Fitting a minibinder to a carboxymuconolactone decarboxylase family protein

A partner for this site has to cover greasy side chains without stranding the charged ones beside them away from water. The target, a carboxymuconolactone decarboxylase family protein from Nocardiopsis, presents a mostly helical surface where alanines, methionines and aromatic rings mingle with acidic and basic residues.

Target sequence: MGSPRAQMAHHLPEAYTELARLSAVLDGVLDDGLHTLVKLRASVLNGCAFCVDMHTREALEAGTSPQRVALVAAWREAGGHFTEVERAVLAVVDALTRLDGDGLPDEVHDAAAAHLSEREMVALVTAVGLVNLYNRLGIGTGMTPPVR

The starting design is a helical minibinder of 93 residues: SKKEVIAEIEALFVKILAKLKALKKRLKNSKNKKKRKILSIAKYFLDAIIMAHAEFQTSDAKAVAKDIGEGLKQFLENVLDFVENKLIKGANQ

Folding the sequences together gives this model.
Amino acid sequence: MGSPRAQMAHHLPEAYTELARLSAVLDGVLDDGLHTLVKLRASVLNGCAFCVDMHTREALEAGTSPQRVALVAAWREAGGHFTEVERAVLAVVDALTRLDGDGLPDEVHDAAAAHLSEREMVALVTAVGLVNLYNRLGIGTGMTPPVR
Amino acid sequence: SKKEVIAEIEALFVKILAKLKALKKRLKNSKNKKKRKILSIAKYFLDAIIMAHAEFQTSDAKAVAKDIGEGLKQFLENVLDFVENKLIKGANQ
Repeated sequence: MGSPRAQMAHHLPEAYTELARLSAVLDGVLDDGLHTLVKLRASVLNGCAFCVDMHTREALEAGTSPQRVALVAAWREAGGHFTEVERAVLAVVDALTRLDGDGLPDEVHDAAAAHLSEREMVALVTAVGLVNLYNRLGIGTGMTPPVR
Repeated sequence: SKKEVIAEIEALFVKILAKLKALKKRLKNSKNKKKRKILSIAKYFLDAIIMAHAEFQTSDAKAVAKDIGEGLKQFLENVLDFVENKLIKGANQ
């Protein structure tokens, strides 16, 4: 029987509230629908089951169709199910989550910047970082979604 | 006792979650800028406390309460104070 992993709530619980304060700074800057896609896509890419469960429920509660939620996993081949702006944002999420040696390529950055203000671009980059941090916390501490 | 500390921690989680959920529901449709800011903080604090509570419930609570429980309890008391005296009080003004 394996030992349970160390938990942030036990040792550094205040980190959760500081991350929540930072998330609140971003609220209302990036469109809520775009922000939802950011969180869900990064969570799928990183394989954080707890995060995918949480952000799927959030998306459904906000009115995103089950079809669009499922298609986030394959957005590049989903055609018009995602708008031009949504596809540009999803490409930024992929680049900044994978970080496979090319950073954020200029063409990926520029496609998103054509639709977003400078303030929104900074919020997007920051939101990707935050969800990736949460994904790593969920995975690193061994969190699993509850059975419903 | 250690059993008492664990029960106190669970009670604090439940109370904080209930207050944040109620505040979120109360402010859901407000157009007031101050209340929108409070709603934003409440939404993200709720998510954070949900995660922390899930971690606590899956842990060896006796081991945690023996060595860590007073620190976690104090943190949750500080969060409850913030929710009551900054968020809820602010929403009433």

Every structure and binding effect described here is a computed prediction, and none has been measured. Each variant changes the binder and is compared with the reference, the best design up to that point.

What happens when K37V, F45W and A52F are made together? All sit on the binder's second helix. Lys37 has no steady target contact, Phe45 rests on target Thr17, Ala20 and Arg21, and Ala52 lies against target Tyr16.

Result: The variant ranks far lower, and no bound arrangement can be modelled with confidence. A larger ring at position 45 or 52 may crowd the interface, but no single change can be blamed.

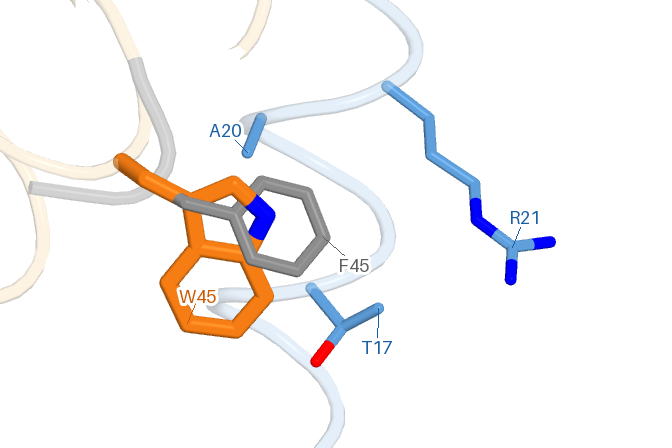
F45W is shown with target Thr17, Ala20 and Arg21, with the old side chain gray, the new one orange and target residues blue. The close-ups each come from a single predicted structure, whose polar contacts are dashed; the description keeps to bonds found in a majority of the models.

What does F75W do on the third helix? Binder Phe75 sits against target Pro13, Glu14 and Thr17.

Result: Predicted affinity increases, and this variant becomes the reference. Trp75 keeps target Pro13 and Glu14, reaches Tyr16 and forms a hydrogen bond with Thr17. The indole probably suits this partly polar patch because it offers both a broad face and a hydrogen bond donor.

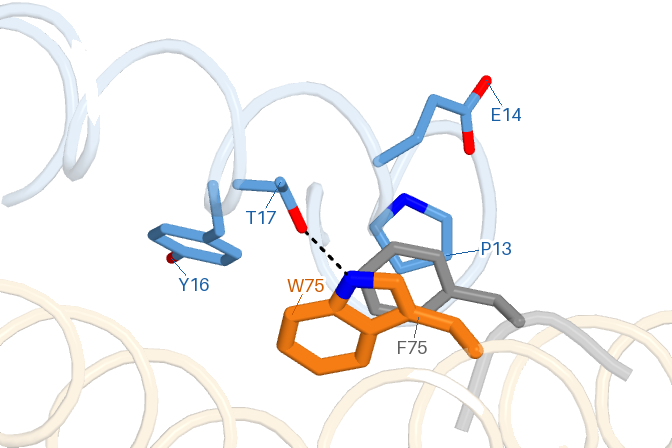
F75W is shown with target Pro13, Glu14, Tyr16 and Thr17.

How does A48E fare? Binder Ala48, on the second helix, sets its methyl group against target Tyr16.

Result: The change is predicted to destabilize the complex greatly, leaving no reliable binding geometry. Glutamate likely brings too much bulk, along with a charge that is costly to bury.

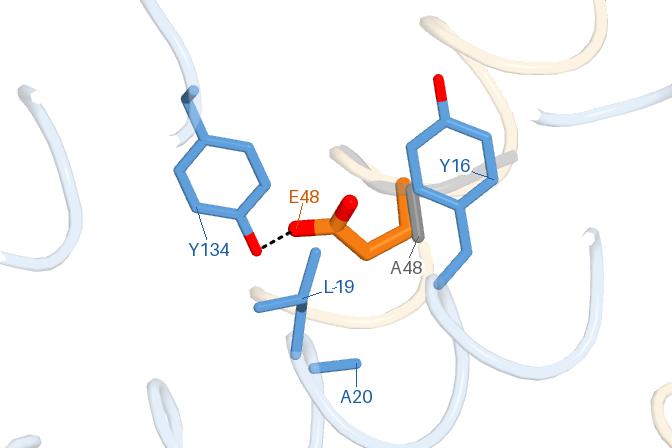
A48E is shown with target Tyr16, Leu19, Ala20 and Tyr134.

What about A52L, one helical turn along? Binder Ala52 also touches target Tyr16.

Result: This variant ranks far lower and cannot be placed confidently on the target. Leucine is nonpolar like alanine, so size is the likely problem. That reading also fits the earlier variant containing A52F.

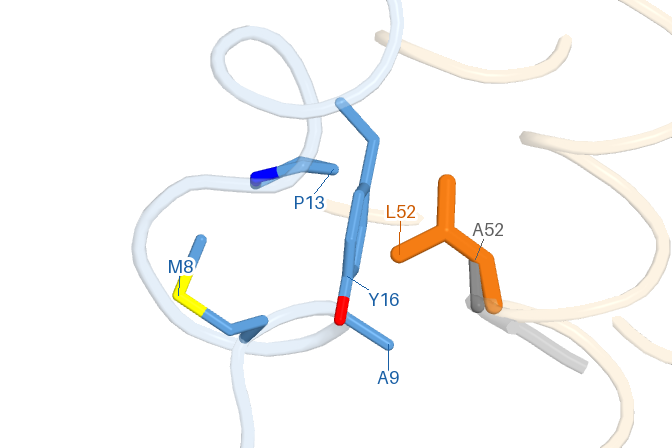
A52L is shown with target Met8, Ala9, Pro13 and Tyr16.

What follows from Y44G on the second helix? Binder Tyr44 covers target Ala20, Ser23, Ala24 and Asp27, and forms hydrogen bonds with Asp27 and His35.

Result: The change is predicted to strengthen binding greatly, and it joins F75W in the reference. Gly44 only grazes target Ala20 and Ser23, but binder Arg36 gains a salt bridge to target Asp32, while binder Ser40 and Ile41 settle against target Ala24. The tyrosine may have propped the helices apart, so that its own contacts came at the expense of its neighbours'.

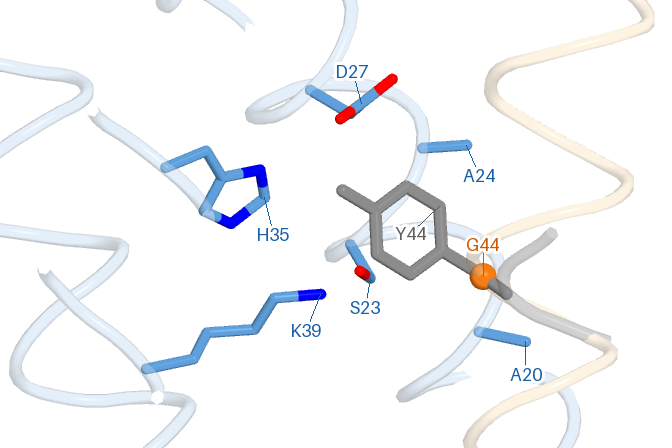
Y44G is shown with target Ala20, Ser23, Ala24, Asp27, His35 and Lys39.

Does lengthening an acid with D47E matter? Binder Asp47, on the second helix, forms a salt bridge with target Lys39 but lies near the negative charge of target Glu58.

Result: Predicted affinity is essentially unchanged, and the reference stands. Glu47 adds a hydrogen bond to target Ser23 and keeps both the attraction and the repulsion, so the charge balance probably shifts little.

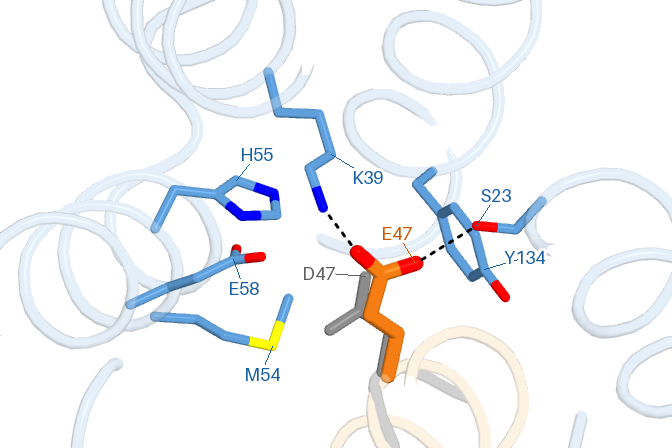
D47E is shown with target Ser23, Lys39, Met54, His55, Glu58 and Tyr134.

What if D47E comes with F45Y and H53Y on the same helix? Binder Asp47 pairs with target Lys39, binder Phe45 meets target Thr17, Ala20 and Arg21, and binder His53 has no lasting target contact.

Result: The combination ranks about level and is not kept. Glu47 again adds its bond to target Ser23, Tyr45 retains only target Ala20, and Tyr53 finds no steady partner. The effects could each be small, or they could cancel.

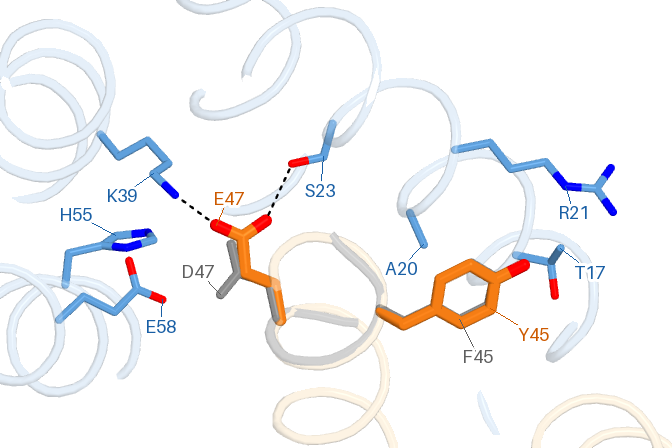
D47E and F45Y are shown with target Thr17, Ala20, Arg21, Ser23, Lys39, His55 and Glu58.

What is the effect of K34N? Binder Lys34, early in the second helix, makes no consistent contact with the target.

Result: Predicted binding stays about the same, so lysine remains. Asn34 does not engage the target either, which probably explains the indifference.

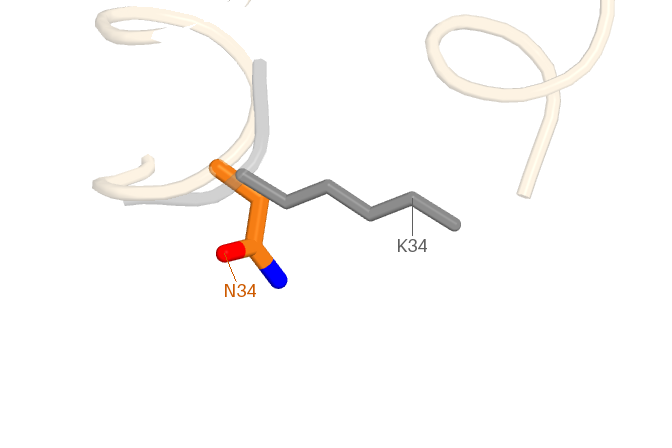
K34N is shown with no target residue close enough to be drawn.

How does the complex respond to K43Y? Binder Lys43, on the second helix, lies against target Asp27 and forms salt bridges with it and Asp32.

Result: The change is predicted to weaken binding and is dropped. Tyr43 merely brushes target Asp27. A neutral ring apparently cannot replace a flexible positive side chain beside these acids.

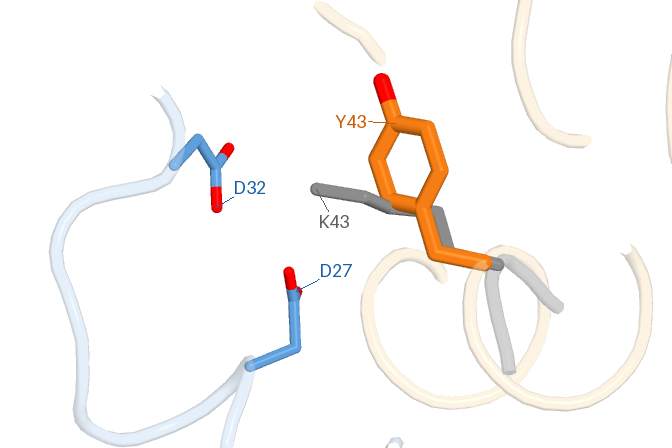
K43Y is shown with target Asp27 and Asp32.

What do K28E, E55D and F82W, one on each helix in that order, do together? Binder Lys28 and Phe82 lightly touch target Glu61 and Arg21, respectively. Binder Glu55 nestles among target Gln7, Met8, Ala9, Tyr16 and Met143, with hydrogen bonds to Tyr16 and the Ala9 backbone.

Result: Predicted affinity decreases, and the reference holds. Glu28 has no steady contact, and Trp82 remains marginal. Asp55 forms hydrogen bonds with target Tyr16 and the Met8 and Ala9 backbone, but loses packing against Met8 and Tyr16.

Elsewhere, binder Ala48, Ala54 and Thr58 gain contacts with target Ala20, Met143 and Gly142, respectively. Binder Ser40 and Met51 lose target Ala24 and Leu137, and binder Trp75 loses a hydrogen bond to the target's Pro13 backbone. The shorter acid may pull the binder into a different seat, though its effect is not isolated.

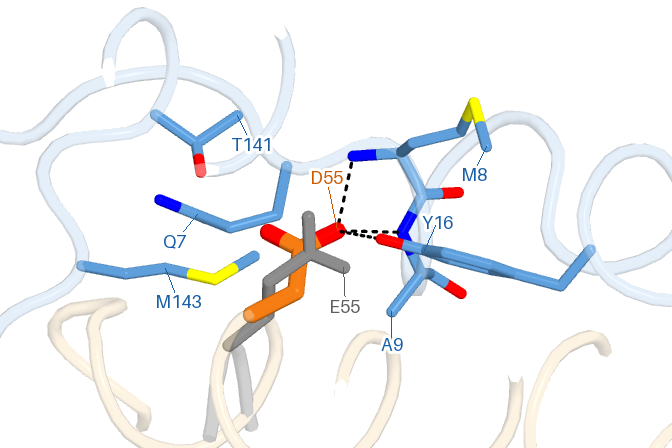
E55D is shown with target Gln7, Met8, Ala9, Tyr16, Thr141 and Met143.

What comes of adding a side chain with G71H? Binder Gly71, on the third helix, has no regular contact with the target.

Result: The ranking hardly moves, and glycine stays. His71 rests on target Pro13 and forms a hydrogen bond with target Glu14, which binder Trp75 now touches as well. The added contacts do not explain the level outcome.

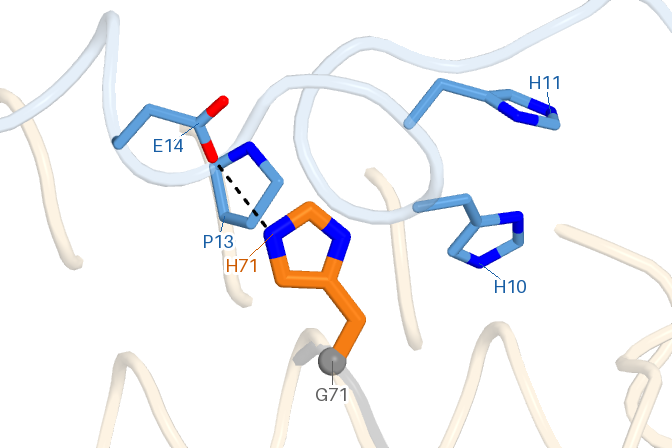
G71H is shown with target His10, His11, Pro13 and Glu14.

How do S40G, D47G and M51I fare on the second helix? Binder Ser40 touches target Ala24 and forms a hydrogen bond with Asp27, while binder Asp47 pairs with target Lys39. Binder Met51 reaches among target Tyr16, Phe50, Met54, Tyr134, Leu137 and Met143.

Result: Together they are predicted to destabilize the complex, and none is kept. Gly40 only skims target Ala24 and Asp27, Gly47 skims target Met54, and Ile51 holds the methionine's partners except Leu137. Binder Arg36 loses its salt bridge and binder Ile50 leaves target Phe50, although binder Trp75 gains target Glu14. Lost polar contacts, a more flexible helix and isoleucine's branched shape could all contribute.

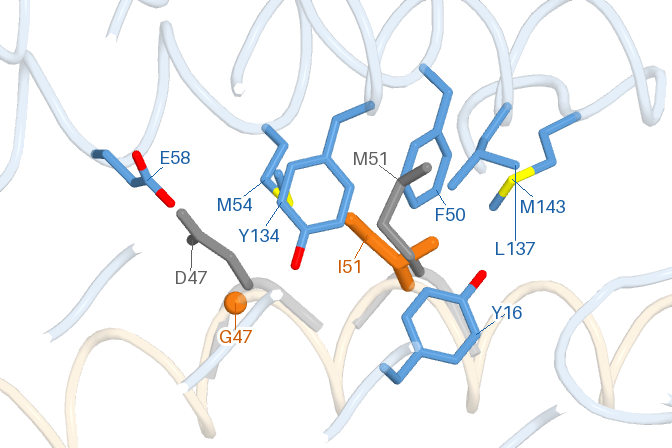
M51I and D47G are shown with target Tyr16, Phe50, Met54, Glu58, Tyr134, Leu137 and Met143.

What does I50T do? Binder Ile50, on the second helix, leans on target Phe50 and Met54.

Result: Predicted affinity holds steady, and the reference is retained. Thr50 contacts only target Met54, suggesting that this position's contact with Phe50 contributes little.

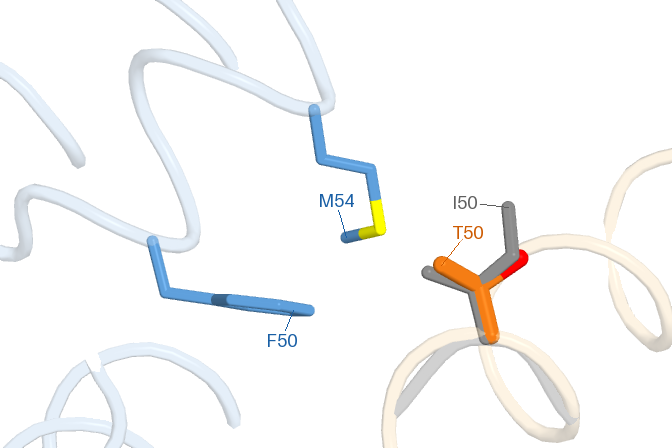
I50T is shown with target Phe50 and Met54.

What does F45Y do alone? It adds a hydroxyl to binder Phe45, which lies across target Thr17, Ala20 and Arg21.

Result: The variant ranks alongside the reference and is not adopted. Tyr45 keeps only target Ala20, while binder Glu55 gains a backbone hydrogen bond with target Gln7. The position seems to accept either of these similarly sized rings.

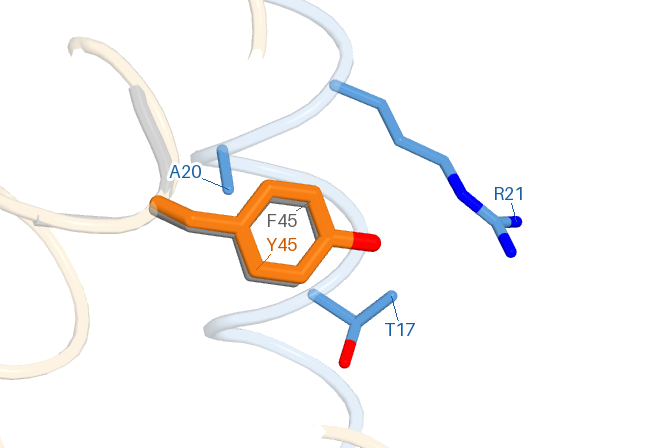
F45Y is shown with target Thr17, Ala20 and Arg21.

What happens with I41L, A54G and G69L? On the binder's second helix, Ile41 touches target Ala24 and Ala54 touches target Phe50. Gly69, on its third, has no steady target contact.

Result: The set is predicted to strengthen binding and is carried into the reference. Leu41 still meets target Ala24, Gly54 has only glancing contact with target Phe50 and Met143, and Leu69 finds no target partner. Binder Met51 loses target Leu137. These contacts do not account for the gain. Leucine's preference for helices might help, but no change can be credited individually.

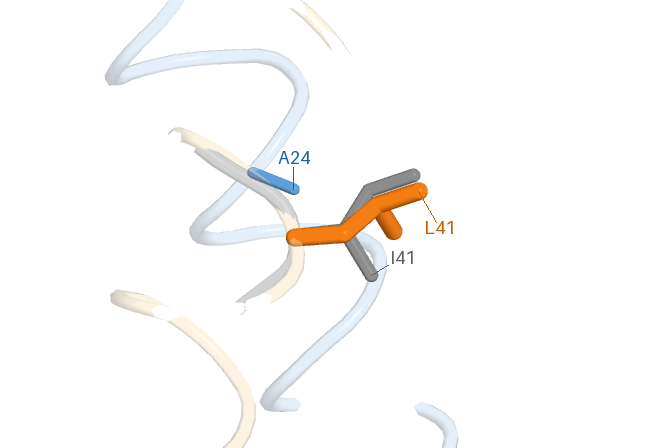
I41L is shown with target Ala24.

How does I68Y compare? Binder Ile68, on the third helix, lies against target His10 and His11.

Result: Predicted affinity is much the same, so isoleucine stays. Tyr68 touches only target His11, while binder Phe56 picks up target His10, perhaps making up the difference.

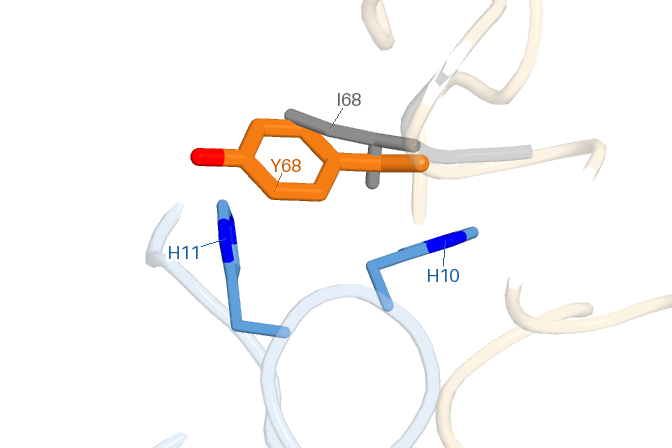
I68Y is shown with target His10 and His11.

The best design overall carries I41L, Y44G, A54G, G69L and F75W. It ranks far higher than the start, and its interface is predicted with confidence.

Final sequence: SKKEVIAEIEALFVKILAKLKALKKRLKNSKNKKKRKILSLAKGFLDAIIMAHGEFQTSDAKAVAKDILEGLKQWLENVLDFVENKLIKGANQ

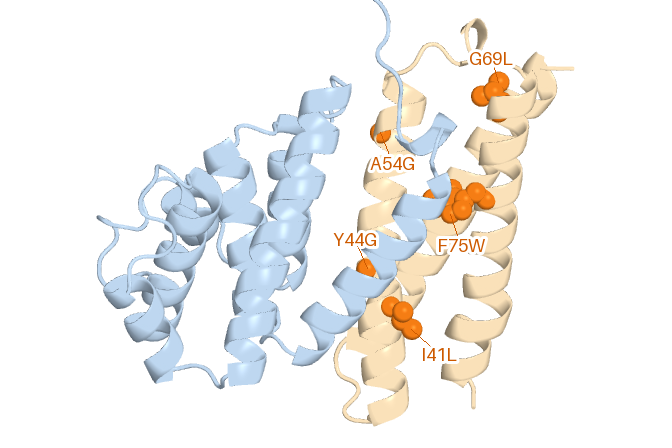
The final complex is shown with the target pale blue, the binder pale orange and the side chains that differ from the start as orange spheres.

The predictions favor a binder whose second helix lies close against the target, with glycine at position 44 and alanines at 48 and 52 facing target Tyr16. On the third helix, they favor tryptophan at 75, which packs against target Pro13 and Tyr16 and forms a hydrogen bond with Thr17. A positive side chain at binder position 43 suits target Asp27 and Asp32, with binder Arg36 and Ser40 adding polar contacts there.

The modelled interface also rests on binder Met51 in the nonpolar cluster around target Phe50 and Tyr134, binder Glu55 at the target's Met8 and Ala9 backbone, and either acid at binder position 47 opposite target Lys39. The case for keeping positions 40, 47, 51 and 55 is less certain, because it comes from contacts and combined changes. The predictions argue against tyrosine at 44, bulk or charge at 48, bulk at 52 and trading the charge at 43 for a ring. They also caution against choosing a side chain for its own contacts alone, since the fit of the whole helix appears to matter more.